The starting design is a 113-residue nanobody that rests its CDR2 against an N-acetyltransferase from Alphaproteobacteria, with CDR1, CDR3 and framework residues also making contact. All structures and outcomes here are computed rather than measured, so read every binding effect as a prediction.

Target sequence: MIDQTELRACSGDDLPGLKDLYAKAFPDEDLFPVVKELSGGDFPVLSIVATHAGEIVGHVAFTTCEVSPDGGEVSLLAPLCAAPRLHRQGIGSALVREGFKQLNEVGLSQVLVLGDPAYYSRFGFRPDDRIEPPYKLPDAWSEAWQSVQLRPDSAQTSGKLLVPPPWDSKALWAP

Starting nanobody: QVQLQESGGGLVQPGGSLRLSCAASGTTVKTNFMGWYRQAPGKERELVASIISIGSIVYAESVEGRFTISRDNVKNTLYLQMNSLKPEDTAMYYCRDRDHDSWGQGTQVTVSS

Numbering is sequential along each chain, not by an antibody scheme. Binder Ile51, Ile52, Ile54 and Ile57 cover a hydrophobic surface that includes target Phe26, Leu114 and Trp173. Binder Tyr37, Ser50 and Arg98 make polar contacts with target Asp116.

## Mutant 1

What happens when p.Ser56Tyr enlarges a serine that only grazes target Phe26, Leu80, Leu114 and Tyr120?

Predicted binding is far weaker, and the starting nanobody remains the working design. No reliable pose emerges, perhaps because the ring has too little room.

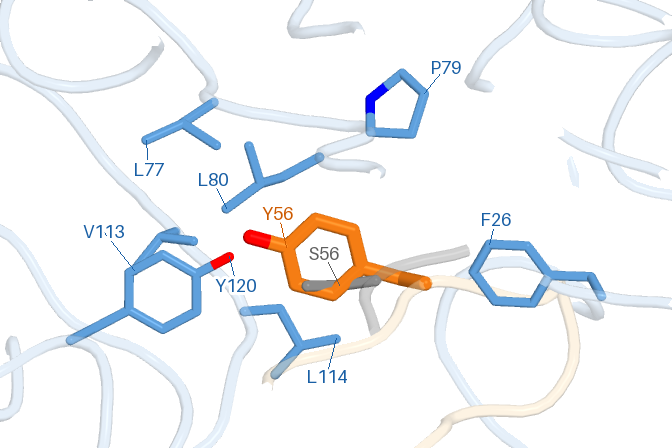
Close-up of p.Ser56Tyr overlaid on the earlier pose, with the old side chain gray, the new one orange and target residues, including Phe26, Leu80 and Tyr120, blue. The close-ups each come from a single predicted structure, whose polar contacts are dashed; a bond that most other predictions lack is treated as absent in the text.

## Mutant 2

Binder Ile54 lies against target Leu114, Leu172 and Trp173, and binder Ile57 against target Ala25 and Phe26. How does p.Ile54Met/p.Ile57Val fare?

It ranks better and becomes the working design. Met54 contacts target Leu76, Leu114, Trp167 and Trp173 and forms a backbone hydrogen bond with Leu172, while Val57 keeps target Phe26. Flexible methionine may follow this hydrophobic surface more closely, though either mutation could be responsible.

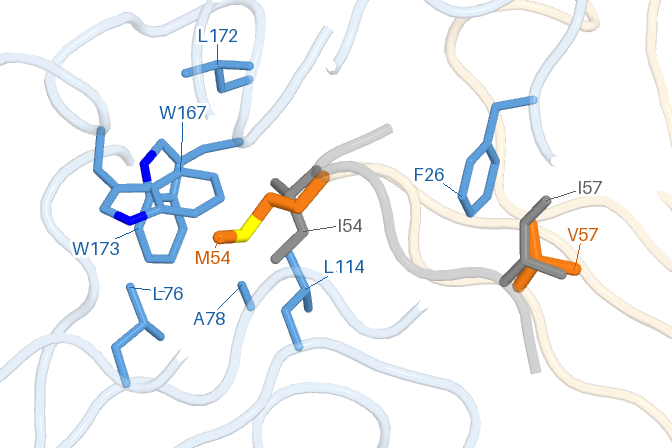
The p.Ile54Met/p.Ile57Val pair near target Phe26, Leu114, Trp167 and Trp173.

## Mutant 3

Binder Tyr59 just brushes target Tyr119. What does p.Tyr59Arg do?

The mutant comes out far behind in the prediction and is dropped. It has no dependable pose, which the tyrosine's slight contact does not explain.

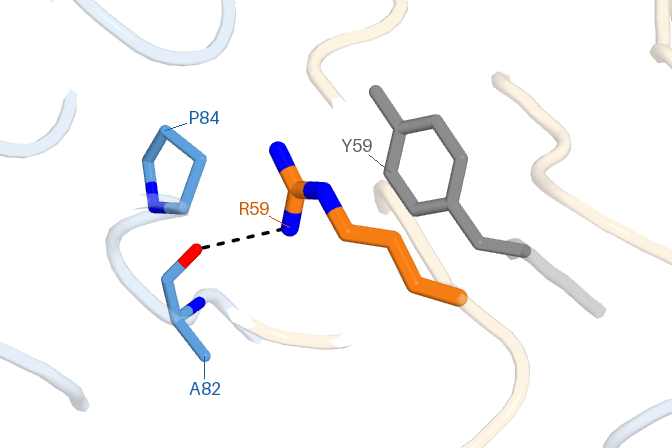
The p.Tyr59Arg site beside target Ala82 and Pro84.

## Mutant 4

Binder Met54 nestles among target leucines and tryptophans, while binder Val58 touches target Asp116 and Tyr119. What follows from p.Met54Val/p.Val58Arg?

The pair ranks far worse, so neither is kept. The nanobody cannot be placed confidently. Valine may lack methionine's reach, or arginine may crowd its site despite the nearby negative charge.

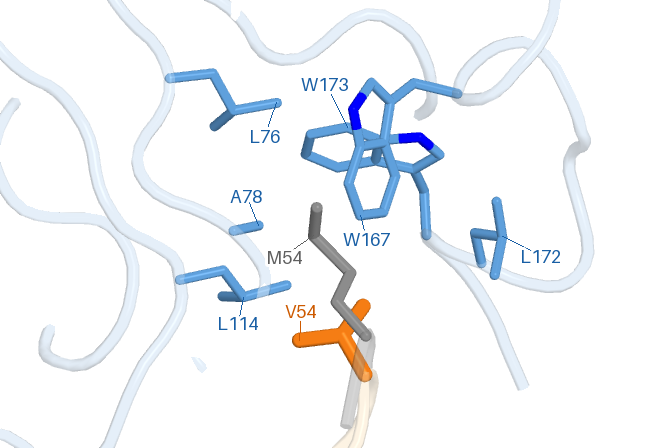
The p.Met54Val site among target Leu76, Leu114, Trp167 and Trp173.

## Mutant 5

Binder Gly55 skims target Phe26, Leu31 and Leu80, and binder Asp99 hydrogen-bonds to target Trp141. What is the effect of p.Gly55Met/p.Asp99Met?

Predicted binding is much weaker, and the working design stands. Met55 reaches target Trp167, Leu172 and Trp173, while Met99 trades target Trp141 for Ala140. Binder Ser53 and Met54 both lose contacts, suggesting crowding, although the missing hydrogen bond at position 99 could also matter.

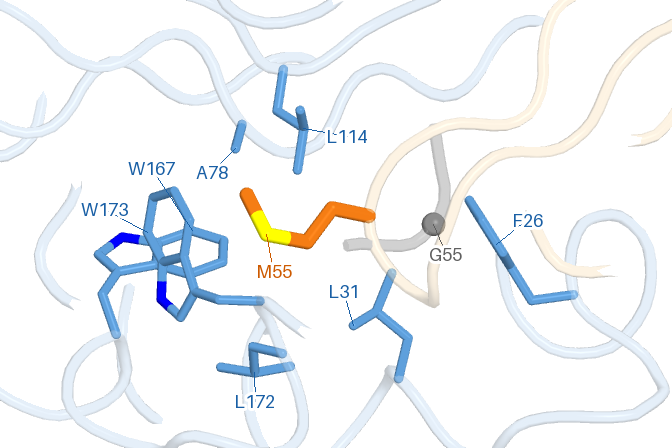
The p.Gly55Met site with target Trp167, Leu172 and Trp173.

## Mutant 6

What if p.Gly55Ile/p.Val58Trp enlarges both that lightly touching glycine and the valine on target Asp116 and Tyr119?

This mutant ranks worse and is set aside. Ile55 meets target Trp167 and Leu172, and Trp58 adds target Ala118. However, the pose shifts and binder Met54 leaves target Leu76, Leu114 and Trp167, so the added bulk may displace more useful packing.

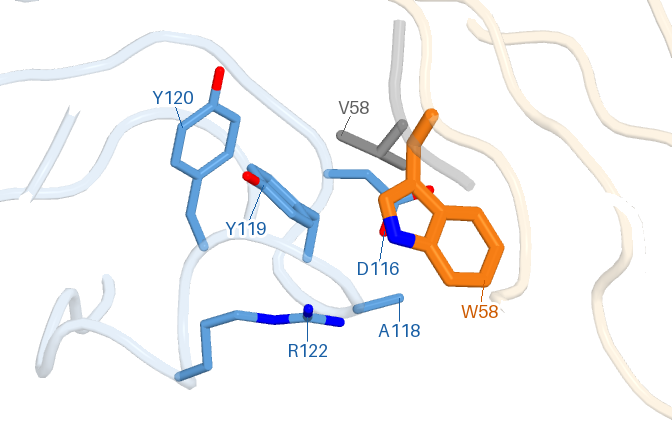
The p.Val58Trp site near target Asp116, Ala118 and Tyr119.

## Mutant 7

Binder Asn32 hardly reaches target Trp141, whereas binder Ser53 contacts target Trp141 and Trp173, hydrogen-bonding to the latter's backbone. Where does p.Asn32Tyr/p.Ser53Thr land?

It comes out far ahead in the prediction, and both mutations carry forward. In a shifted pose, Tyr32 spreads across target Trp141, Ala171, Ala174 and Pro175, while Thr53 makes only glancing contacts. The broad ring plausibly suits this nonpolar patch, but this comparison cannot separate the two mutations.

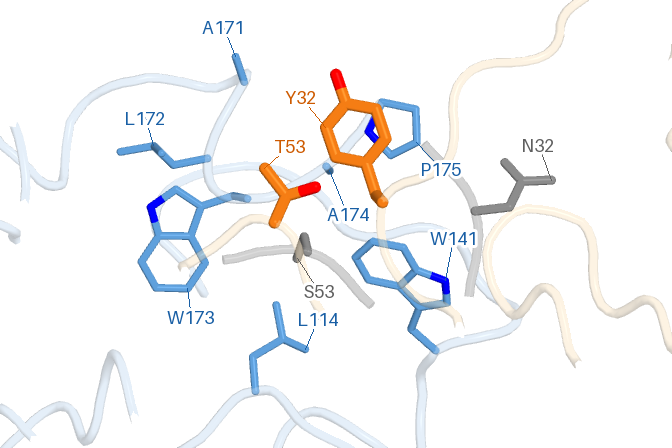
The p.Asn32Tyr/p.Ser53Thr pair beside target Trp141, Trp173 and Pro175.

## Mutant 8

Binder Tyr32 now covers that patch, and binder Val57 touches target Phe26 and Cys81, with backbone hydrogen bonds to Leu80 and Ala82. What comes of restoring their original residues through p.Tyr32Asn/p.Val57Ile?

The result ranks far worse and is discarded. Asn32 scarcely meets target Trp141, and Ile57 retains only target Phe26. Either the lost aromatic packing or the lost backbone pairing could contribute.

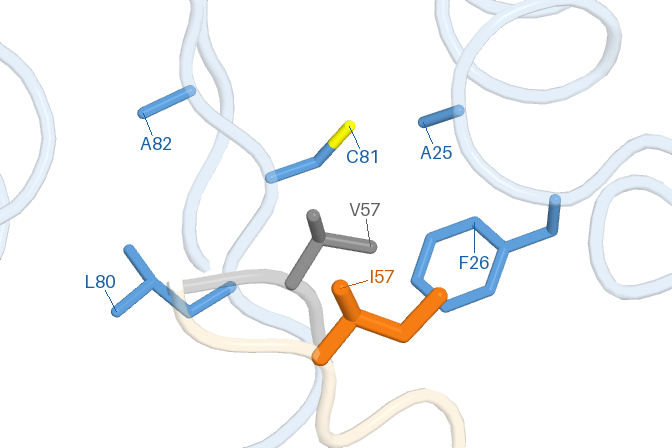
The p.Val57Ile site with target Phe26, Leu80, Cys81 and Ala82.

## Mutant 9

What does p.Val57Ile do alone, replacing the valine that rests on target Phe26 and Cys81?

Predicted binding is weaker, so valine stays. Ile57 adds target Ala25 and keeps the backbone bond to Leu80 but loses the one to Ala82. The smaller valine may let the backbones pair more easily. Since the previous mutant falls further, Tyr32 appears valuable in its own right.

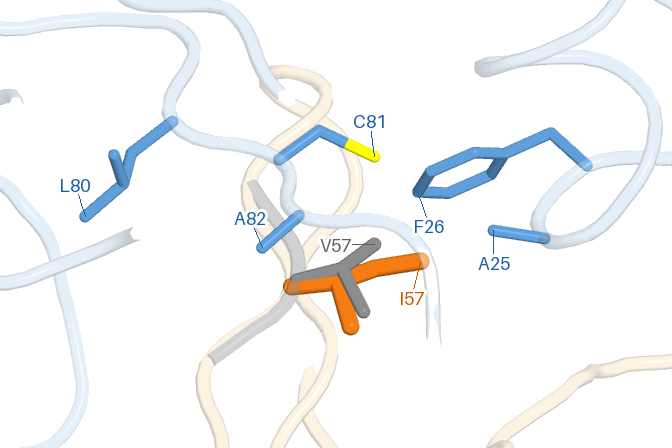
The p.Val57Ile site with target Ala25, Phe26, Leu80 and Ala82.

## Mutant 10

Binder Tyr59 now leans on target Ala82 and Pro84. Binder Arg98 forms a salt bridge with target Asp116, and its backbone hydrogen-bonds to target Trp141. How does p.Tyr59Gly/p.Arg98Ser compare?

It falls far behind in the prediction and is not kept. No trustworthy pose is found, and removing the ring, the charge or both may be the cause.

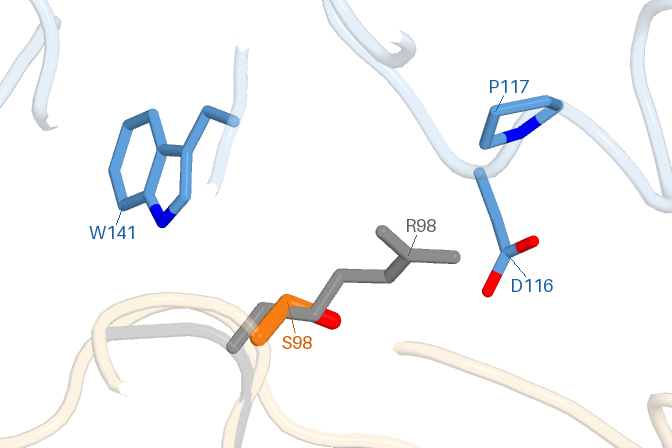
The p.Arg98Ser mutation overlaid on the earlier pose, near target Asp116 and Trp141.

## Mutant 11

Binder Phe33 sits against target Gly115, Asp116, Trp141 and Ala144, and binder Ile52 against target Leu114. What happens with p.Phe33Leu/p.Ile52Met?

The mutant ranks far worse, leaving the working design unchanged. Its placement is uncertain. Both replacements are hydrophobic, which suggests that shape matters at one or both positions.

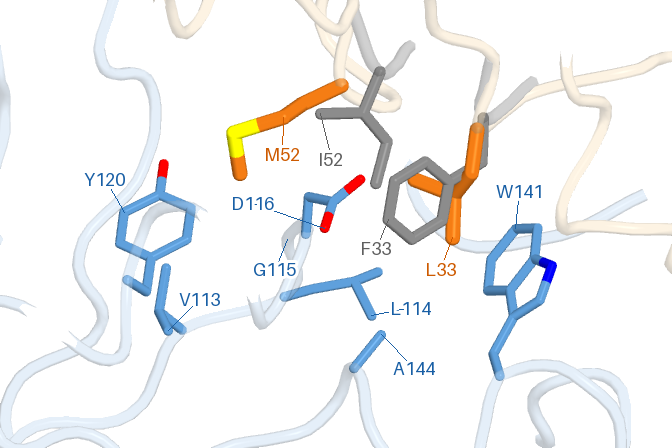
The p.Phe33Leu/p.Ile52Met pair overlaid on the earlier pose, near target Leu114, Asp116 and Trp141.

## Mutant 12

Binder Met54 contacts target Leu114, Trp167 and Trp173, while binder Asp99 now only brushes target Trp141. What does p.Met54Val/p.Asp99Phe bring?

Much weaker predicted binding rules this pair out, and no reliable pose emerges. Both mutants carrying Val54 fare poorly, consistent with a need for reach, but neither tests it alone.

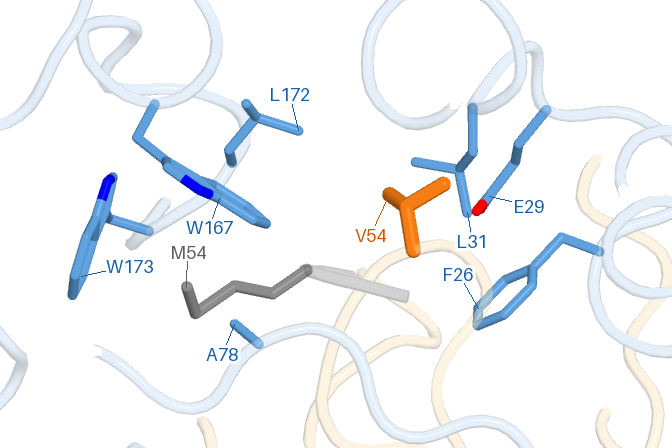
The p.Met54Val mutation overlaid on the earlier pose, near target Trp167, Leu172 and Trp173.

## Mutant 13

What if p.Tyr32Asn/p.Arg98Phe replaces the ring on target Trp141 and Pro175 along with the arginine paired to target Asp116?

The combination ranks far worse and is dropped. Asn32 merely grazes target Pro175, and Phe98 lies against target Asp116 without balancing its charge. Losing the tyrosine probably hurts again, so the salt bridge's share is unclear.

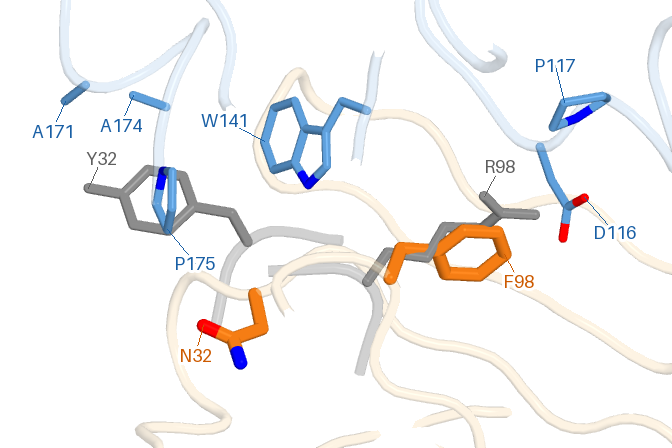
The p.Tyr32Asn/p.Arg98Phe pair with target Asp116, Trp141 and Pro175.

## Mutant 14

Binder Gly55 lies at the edge of contact with target Tyr22, Phe26, Leu31, Pro79, Leu80 and Cys81. How does p.Gly55Pro fare?

Predicted binding is stronger, and proline joins the working design. Its ring settles against target Tyr22, Phe26, Leu31 and Pro79, and binder Tyr32 gains a hydrogen bond to the backbone of target Leu172. Compact proline probably fills this hollow and steadies the loop, whereas methionine and isoleucine, tried in an earlier pose, reach toward the site of binder Met54.

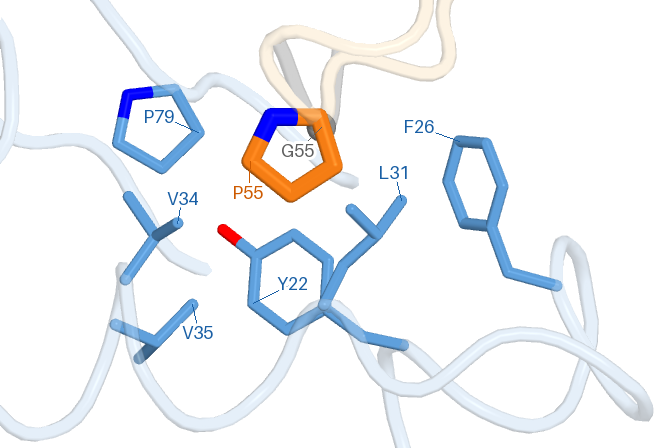
The p.Gly55Pro site among target Tyr22, Phe26, Leu31 and Pro79.

## Mutant 15

Binder Arg98 still engages target Asp116 and Trp141, and binder Asp101 lightly touches target Ala140. What results from p.Arg98Lys/p.Asp101Ser?

The mutant comes out far behind in the prediction and is rejected. Lys98 keeps both the salt bridge and the backbone hydrogen bond, and Ser101 remains peripheral. With only small changes elsewhere, the contacts do not explain the drop.

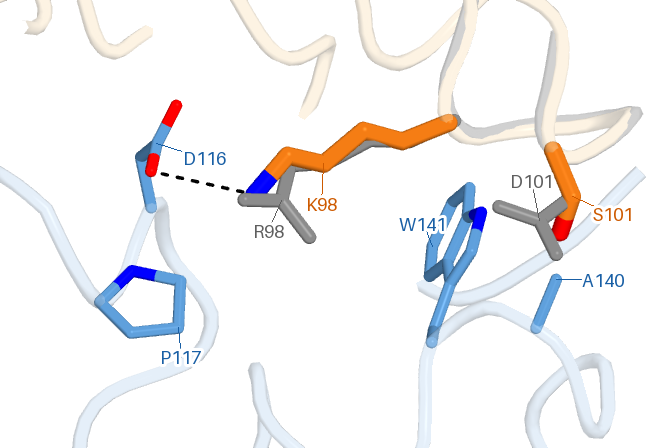
The p.Arg98Lys/p.Asp101Ser pair near target Asp116, Ala140 and Trp141.

## What the target favors

The best design carries p.Asn32Tyr/p.Ser53Thr/p.Ile54Met/p.Gly55Pro/p.Ile57Val. It ranks far better than the start, and its interface is predicted with confidence.

Final nanobody: QVQLQESGGGLVQPGGSLRLSCAASGTTVKTYFMGWYRQAPGKERELVASIITMPSVVYAESVEGRFTISRDNVKNTLYLQMNSLKPEDTAMYYCRDRDHDSWGQGTQVTVSS

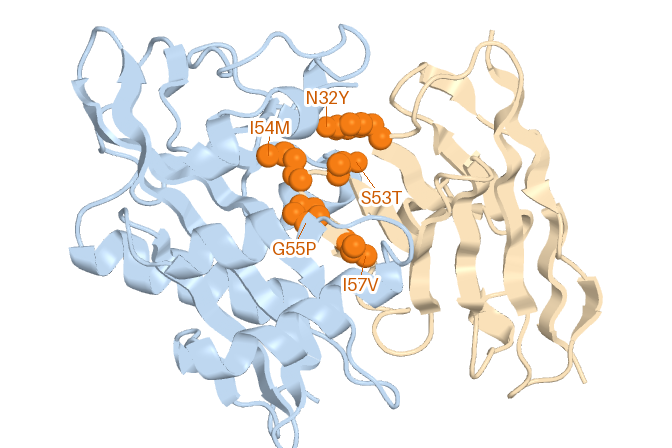
The whole final complex, with the target pale blue, the binder pale orange and side chains that differ from the start as orange spheres.

The predictions favor a closely fitted hydrophobic CDR2. That means proline at binder position 55, against target Tyr22 and Phe26, and valine rather than isoleucine at 57, where the backbone pairs with target Leu80. A long, flexible Met54 appears to suit target Leu114, Trp167 and Trp173, although it is never tested alone. In CDR1, they favor an aromatic Tyr32 across target Trp141 and Pro175.

Binder Phe33, Tyr37 and Arg98 surround target Asp116 with a ring, a hydrogen bond and a positive charge. These look worth keeping, though Tyr37 is untested and the others change only in pairs. The predictions disfavor tyrosine at binder position 56 and arginine at 59 and, less certainly, bulky residues at 55 or 58 and a short one at 54.